Interviewer: The target is an acyl-CoA thioesterase from Sneathiella: MAPFRYQQQVLFQHCDPAGIVFYPRYFEMVNATVENWFEKVLKVPFADLHMKRHSAVPTATIKTTFKAPSRLGDVLMIDLSVEKIGGASLDLSLTATAETQTRFETFLTLVHMDMNSGKPTGWPTDIRTVLTKLMEEAS

The starting design is a 70-residue minibinder: RDDAPSWNFNMRAIVRAAEEAARSGGRRPVLVEGFRVSSARPAFRSGNFEVELRAPSLEALRRLLQRYRR

Structure prediction before any mutation:
């Protein structure tokens, strides 16, 4: 199965005056990819997660290796794959390419938390079912 | 100045910590809204660089999520 792909064009707002991406902007692109993946693949928009399910998926750790600069007008293809499904956690990897060149690689861990108790809580059955199916299809 | 929706506050903390680390050139430890910026050594002589952000605890994550609940 093909990984989930999110397209992000590099806009002026992402860049320093020389037209090179200021690297903290990449974390915004990573977040957008994760949110879109939740909505389009897991079928749980972040608005529903927070407002209807009273839950959140904060990022506990994120590590990015920056391999090449990106410039104003580049089109990044950001591929997301599930690496590990924990009881209340999820490890994701993202790879951004433009013009066949890897620009960055990211590994991150999300923690599923109940906003009422403030504690980690297991993935709801509907979400876990989709995650398990994705892992089976990738193997 | 404006209240941010609580569901995206964690990402703002990550971005703000990364911005401070970038501007300081990595000379000082950075702690913003409970996120600690650290880095692993770059792989060998590749010229690549890494940035790692880590919440110091689950309690810190909980406080970030609850900060803008009103």

How does it sit on the target?

Designer: The binder's third strand pairs with the target's strand from A60 to F66, backbone to backbone. Its first helix lies across the target's F22, Y23, P24 and F27, with binder E19 forming a salt bridge to target R25. Its second helix rests near the target's P58, M115 and P120. Every structure and binding outcome here is computed, not measured.

Interviewer: Is the W7P mutant predicted to bind the target more weakly than the starting design, or more strongly?

Designer: More strongly, the prediction says, so it becomes the running best. In the loop before the first helix, tryptophan lies against target H50. Proline keeps that contact, adds the target's F46 and L49, and makes a backbone hydrogen bond with its V57. Binder N8 also gains hydrogen bonds to target T59. I infer that removing the bulky ring lets the loop settle closer.

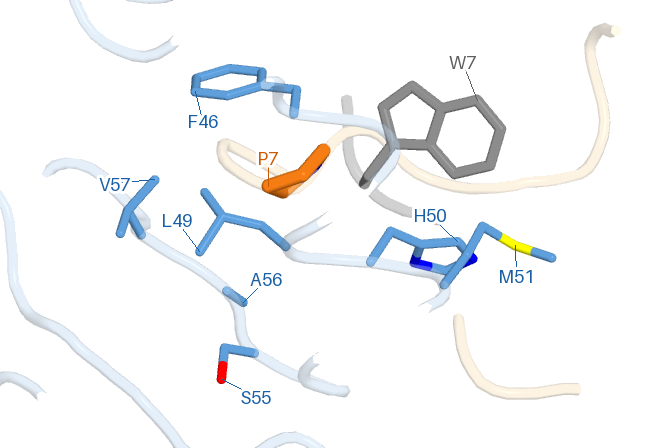
W7P is shown near target F46, L49, H50 and V57, with the old side chain gray, the new one orange and target residues blue. Throughout, dashed lines are the polar contacts of just the one model drawn; the discussion ignores those that don't recur across predictions.

Interviewer: Can you assess whether E19Q/L58R is expected to make a better or a worse binder?

Designer: A worse one, by prediction. In the first helix, uncharged glutamine still touches target P24 but loses the salt bridge to R25. In the second, arginine trades leucine's hydrophobic contact with target V111 for one with P120. Either substitution could be responsible.

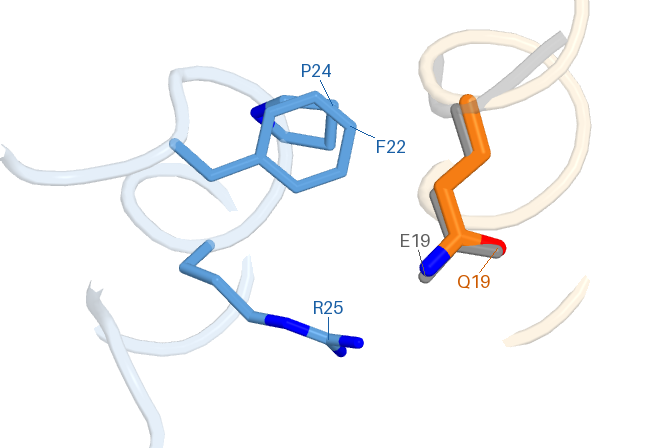
E19Q is shown near target F22, P24 and R25.

Interviewer: Is N10L/L53W predicted to bind more tightly than the running best?

Designer: No, predicted binding is weaker. Leucine at 10 has no polar group to replace asparagine's hydrogen bond to the target's T59 backbone. Tryptophan at 53 preserves the strand pairing but leaves the target's F27 and I62 side chains for A60. It may be too large there, though the two effects cannot be separated.

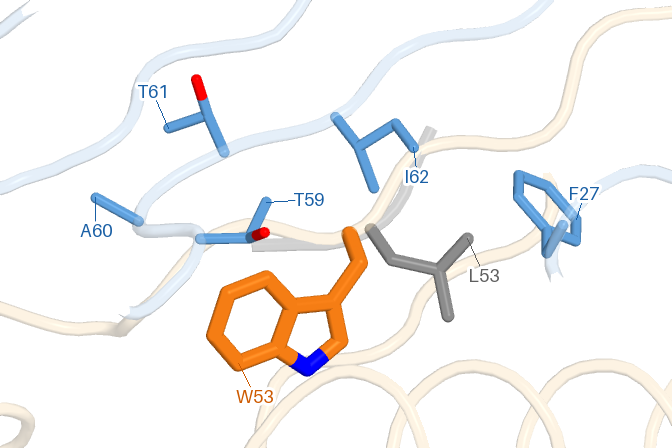
L53W is shown near target F27, A60 and I62.

Interviewer: Does E19D/A22S improve predicted binding?

Designer: No, it is expected to make binding worse. Aspartate keeps the negative charge but loses the salt bridge to target R25, probably because it is shorter. Serine, at the other helix position, stays against the target's F22 and Y23 but gives up contact with P24 and a backbone hydrogen bond to Y23.

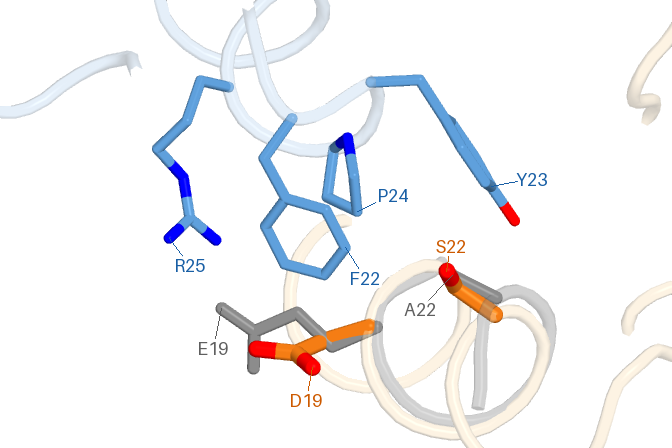
E19D and A22S are shown near target F22, Y23, P24 and R25.

Interviewer: Would A21T/E50I/L61A be expected to bind more weakly or more strongly?

Designer: More weakly, the prediction suggests. Position 21 only grazes target Y23 either way. On the third strand, isoleucine lies against the target's K63 and T65 but cannot make glutamate's hydrogen bond to T65. In the second helix, alanine falls short of target P58, which leucine reaches. Either loss might contribute.

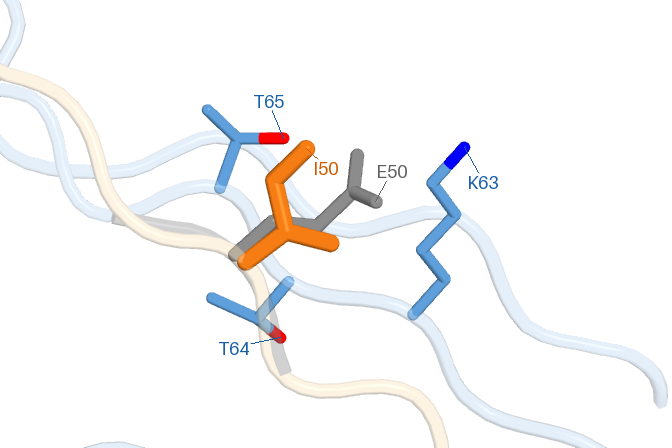
E50I is shown near target K63, T64 and T65.

Interviewer: Is A18I/F49L modelled as a better or a worse binder?

Designer: Far worse in the prediction, with no reliable placement on the target, so I can only describe the old contacts. Binder A18 fits against the target's P24 and F27, while binder F49 lies against its Y23 and F66 and pairs with the F66 backbone. Isoleucine may crowd the first site, or leucine may underfill the aromatic second one.

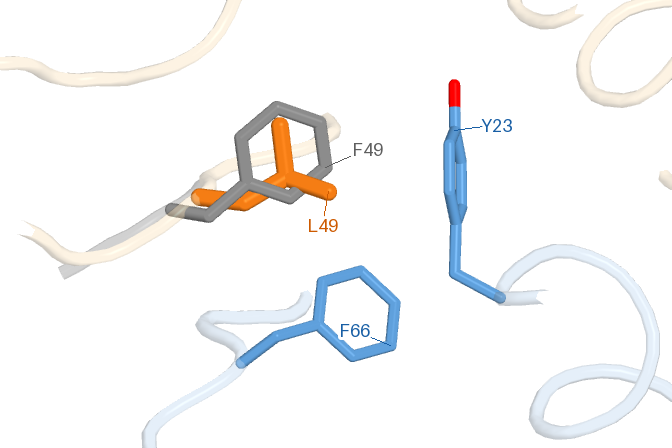
F49L is shown near target Y23 and F66.

Interviewer: Is L53I expected to bind more tightly than the running best?

Designer: Yes, it is predicted to, and it is carried forward. The backbone hydrogen bond with target I62 remains, yet the side chain loses its packing against F27 and I62, so the contacts don't explain the gain. Isoleucine's beta-branched shape generally favors strands and might steady this one.

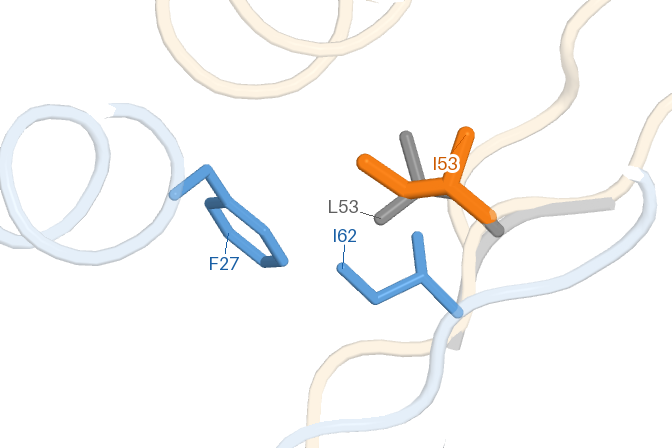
L53I is shown near target F27 and I62.

Interviewer: Does N48R improve computed binding?

Designer: No, modelled binding gets worse. In the loop before the third strand, asparagine touches the target's T65 and K67. Arginine keeps only K67 and brings one positive charge close to another. That may be a cost in this setting, though the contacts cannot establish it.

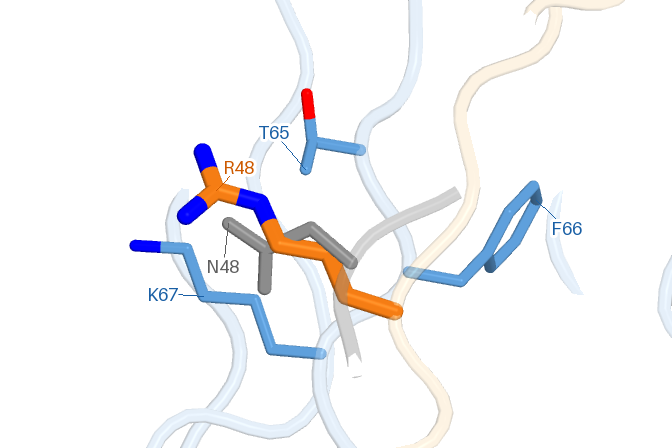
N48R is shown near target T65, F66 and K67.

Interviewer: Would L65K be expected to bind more weakly or more strongly?

Designer: More weakly, by prediction. Both side chains reach from the second helix to target M115, but binder L58 loses contact with target V111. A methionine neighbor plausibly suits hydrophobic leucine better than charged lysine.

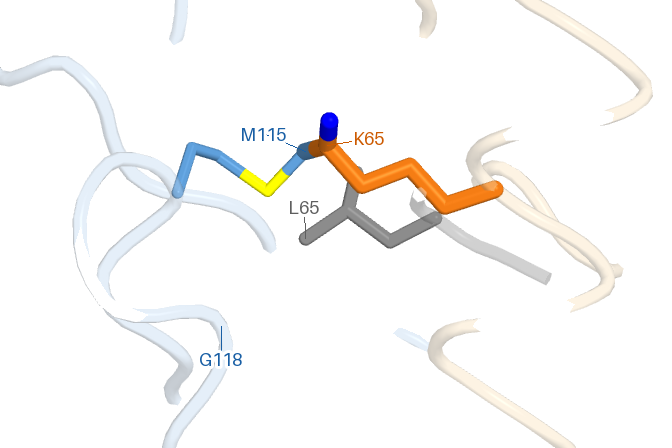
L65K is shown near target M115 and G118.

Interviewer: Is R69K predicted to make a better or a worse binder?

Designer: Neither; predicted binding stays comparable, so arginine remains. At the end of the second helix, it hydrogen-bonds to the target's M115 backbone. Lysine does the same and also reaches the N116 backbone. Both are long, positive hydrogen-bond donors, and the extra bond brings no evident benefit.

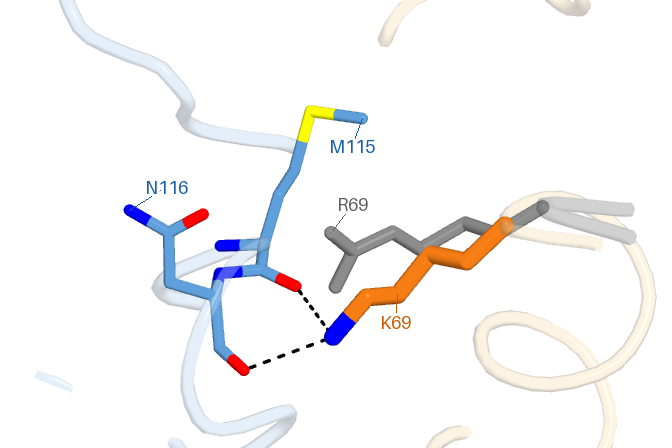
R69K is shown near target M115 and N116.

Interviewer: Is P5A/A21L/N48R predicted to bind more tightly than the running best?

Designer: No, it is expected to bind more weakly. Proline at 5 only brushes the target, whereas alanine makes a backbone hydrogen bond to target H50. Position 21 still just grazes target Y23, and arginine at 48 again loses target T65 while keeping K67. N48R alone is also predicted weaker, so it may account for this.

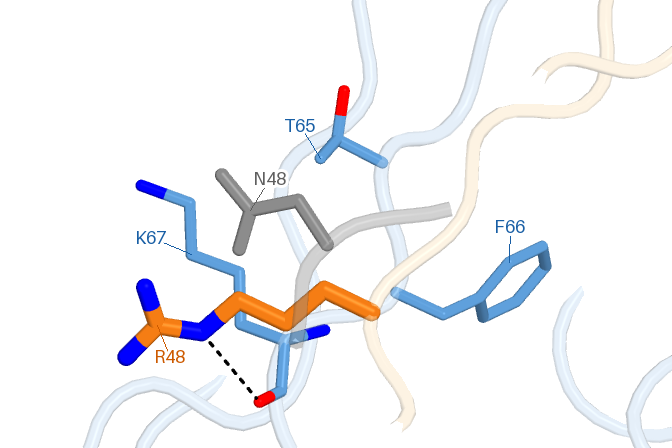
N48R is shown near target T65, F66 and K67.

Interviewer: Does E19P improve modelled binding?

Designer: No, it makes predicted binding far worse. Glutamate's contact with target P24 and its salt bridge to R25 both vanish, and binder A22 comes away from the target's F22 and P24. Proline lacks the backbone hydrogen that a helix needs, so distortion probably compounds the lost charge.

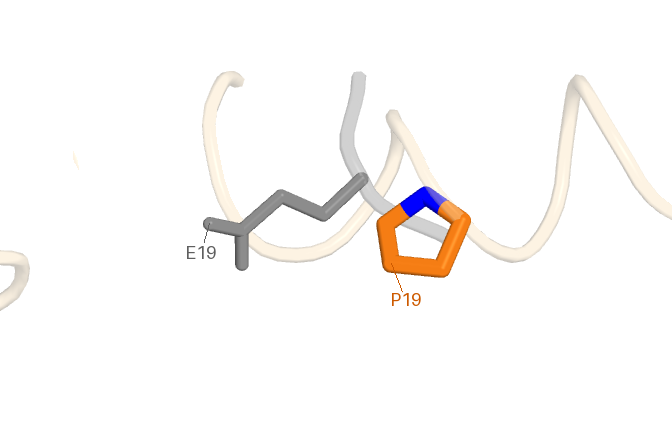
E19P is shown with the old binder laid onto the new pose and no target residue close enough to draw.

Interviewer: Is P7S predicted to bind more weakly or more strongly?

Designer: Probably neither; the predictions are roughly equal, and proline stays. Serine only skims the target's F46 and V57, giving up proline's packing and backbone bond, and binder N8 loses its bonds to target T59. Binder E50 and I53 gain contacts that may compensate. This suggests that W7P owes more to removing tryptophan than to proline itself.

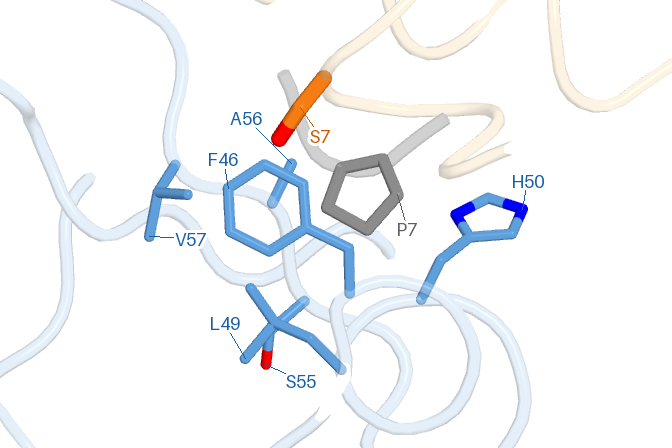
P7S is shown near target F46, L49, H50 and V57.

Interviewer: Is D2H expected to be a better or a worse binder?

Designer: Neither; it is modelled as comparable and is not kept. Neither aspartate nor histidine holds a lasting target contact from this spot near the binder's N-terminus, which is presumably why the charge matters little.

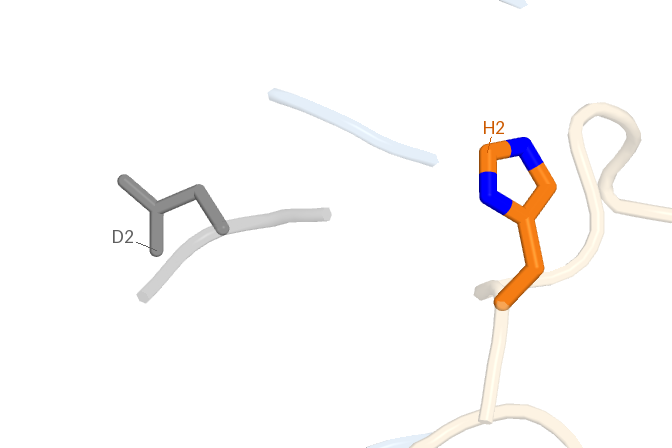
D2H is shown with the old binder laid onto the new pose and no target residue near enough to draw.

Interviewer: Is N8Y/V51L/R69E predicted to bind more tightly than the running best?

Designer: No, computed binding is weaker. Tyrosine at 8 rests against target N31, replacing asparagine's hydrogen bonds to N31 and T59. Leucine at 51 keeps the strand pairing and target F27 but loses Y23 and F66. Glutamate at 69 touches target M115 but cannot donate a hydrogen bond to its backbone. No single loss can be blamed.

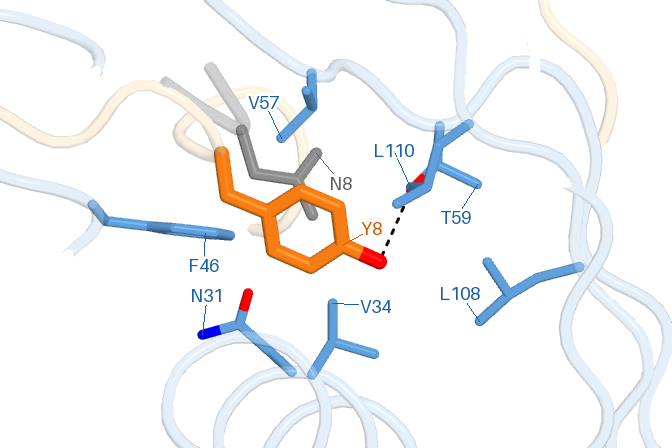
N8Y is shown near target N31, F46 and T59.

Interviewer: Is N10S/F44V/N48R expected to improve binding?

Designer: Yes, predicted binding improves greatly, and all three join the running best. Serine at 10 keeps the hydrogen bond to the target's T59 backbone while shedding asparagine's packing on P58 and T59. Loop position 44 has no stable target contact before or after. Arginine at 48 again sits by the like-charged target K67, and binder I53 gains contact with target I62. These contacts don't explain so large a gain. Since N48R alone is predicted weaker, the benefit probably involves the other substitutions or the combination.

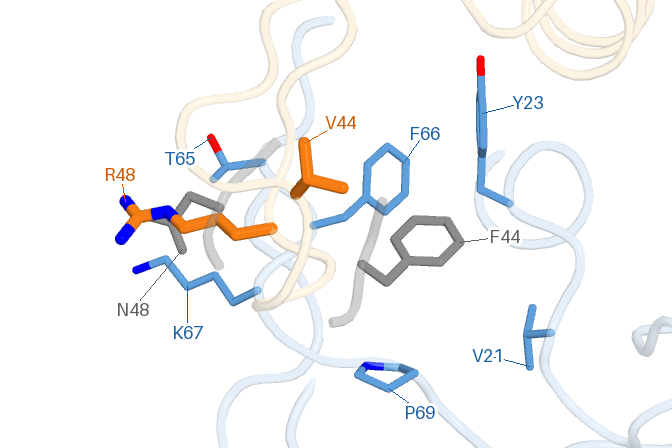
N48R and F44V are shown with target Y23, T65, F66 and K67.

Interviewer: Would A21L/P56Q be expected to bind more weakly or more strongly than that?

Designer: More strongly, according to the prediction, and both are kept. Position 21 still only brushes target Y23, and loop position 56 makes no lasting contact. Elsewhere, binder I14 meets target F27, binder F35 meets target T59, and binder A22 gains a backbone bond to target Y23, while some other contacts fade. I suspect an indirect change in how the binder sits, which neither substitution can claim alone.

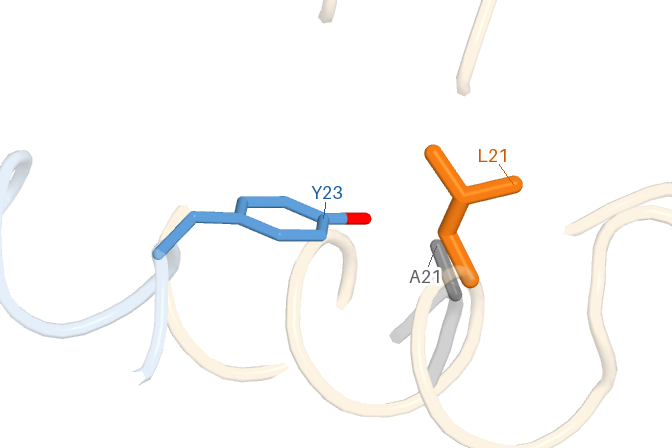
A21L is shown near target Y23.

Interviewer: Is A4L expected to make a better or a worse binder?

Designer: Neither; predicted binding stays comparable, so it is left out. Leucine reaches from the N-terminal loop to target M115, which alanine does not. However, binder F35 leaves target T59, and binder R62 and L65 lose target G118. The gains and losses may cancel.

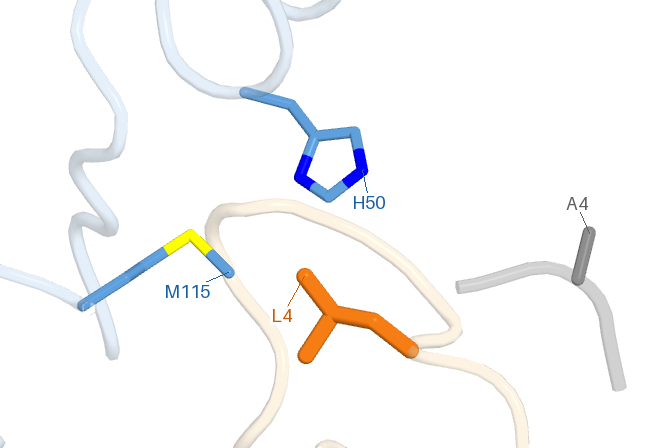
A4L is shown near target H50 and M115, with the old binder laid onto the new pose.

Interviewer: Is S6N/R69H predicted to bind more tightly than the running best?

Designer: No, expected binding is essentially unchanged, and the running best stands. Serine at 6 skims target F46, and asparagine skims both F46 and N31. Histidine at 69 stays against target M115 without arginine's backbone hydrogen bond, which suggests that bond is dispensable.

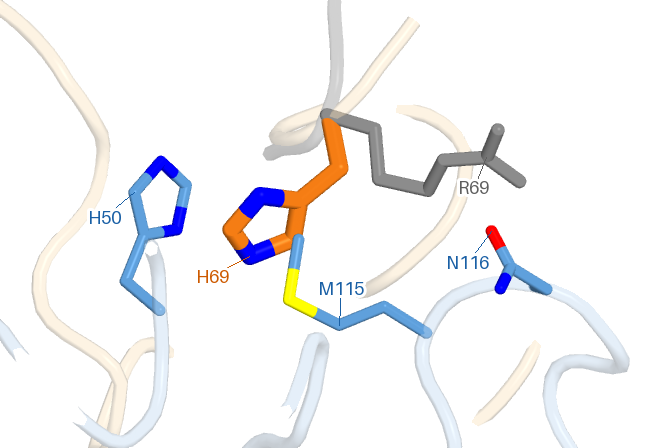
R69H is shown near target H50, M115 and N116.

Interviewer: Which design is best overall?

Designer: The one carrying W7P/N10S/A21L/F44V/N48R/L53I/P56Q, predicted to bind far better than the start, with a confidently modelled interface.

Its sequence is: RDDAPSPNFSMRAIVRAAEELARSGGRRPVLVEGFRVSSARPAVRSGRFEVEIRAQSLEALRRLLQRYRR

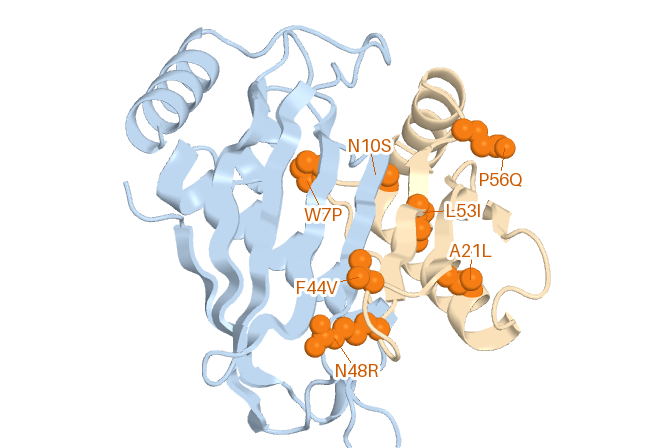
The final complex is shown with the target pale blue, the binder pale orange and side chains that differ from the start as orange spheres.

Interviewer: What does this target want from a binder?

Designer: The predictions favor a strand that pairs with the target's A60 to F66, through binder positions 49, 51, 53 and 55. Isoleucine does better than leucine at 53. The best design also retains aromatic F49 against the target's Y23 and F66, compact V51 against F66, and E50 bonded to K63 and T65, though none of those is tested alone.

In the first helix, they favor glutamate at 19, long enough to reach target R25, and the best design keeps small alanines at 18 and 22 against the target's F22 to F27 patch. Near target T59, it uses small polar side chains at 8 and 10. Proline or serine serves at 7, and leucine suits 65, beside target M115. Binder positions 2, 4, 6 and 69 tolerate some change.

The predictions argue against tryptophan at 7, proline at 19, lysine at 65 and the A18I/F49L pair. They also favor judging substitutions in context, since N48R is predicted to hurt alone yet belongs to the best design.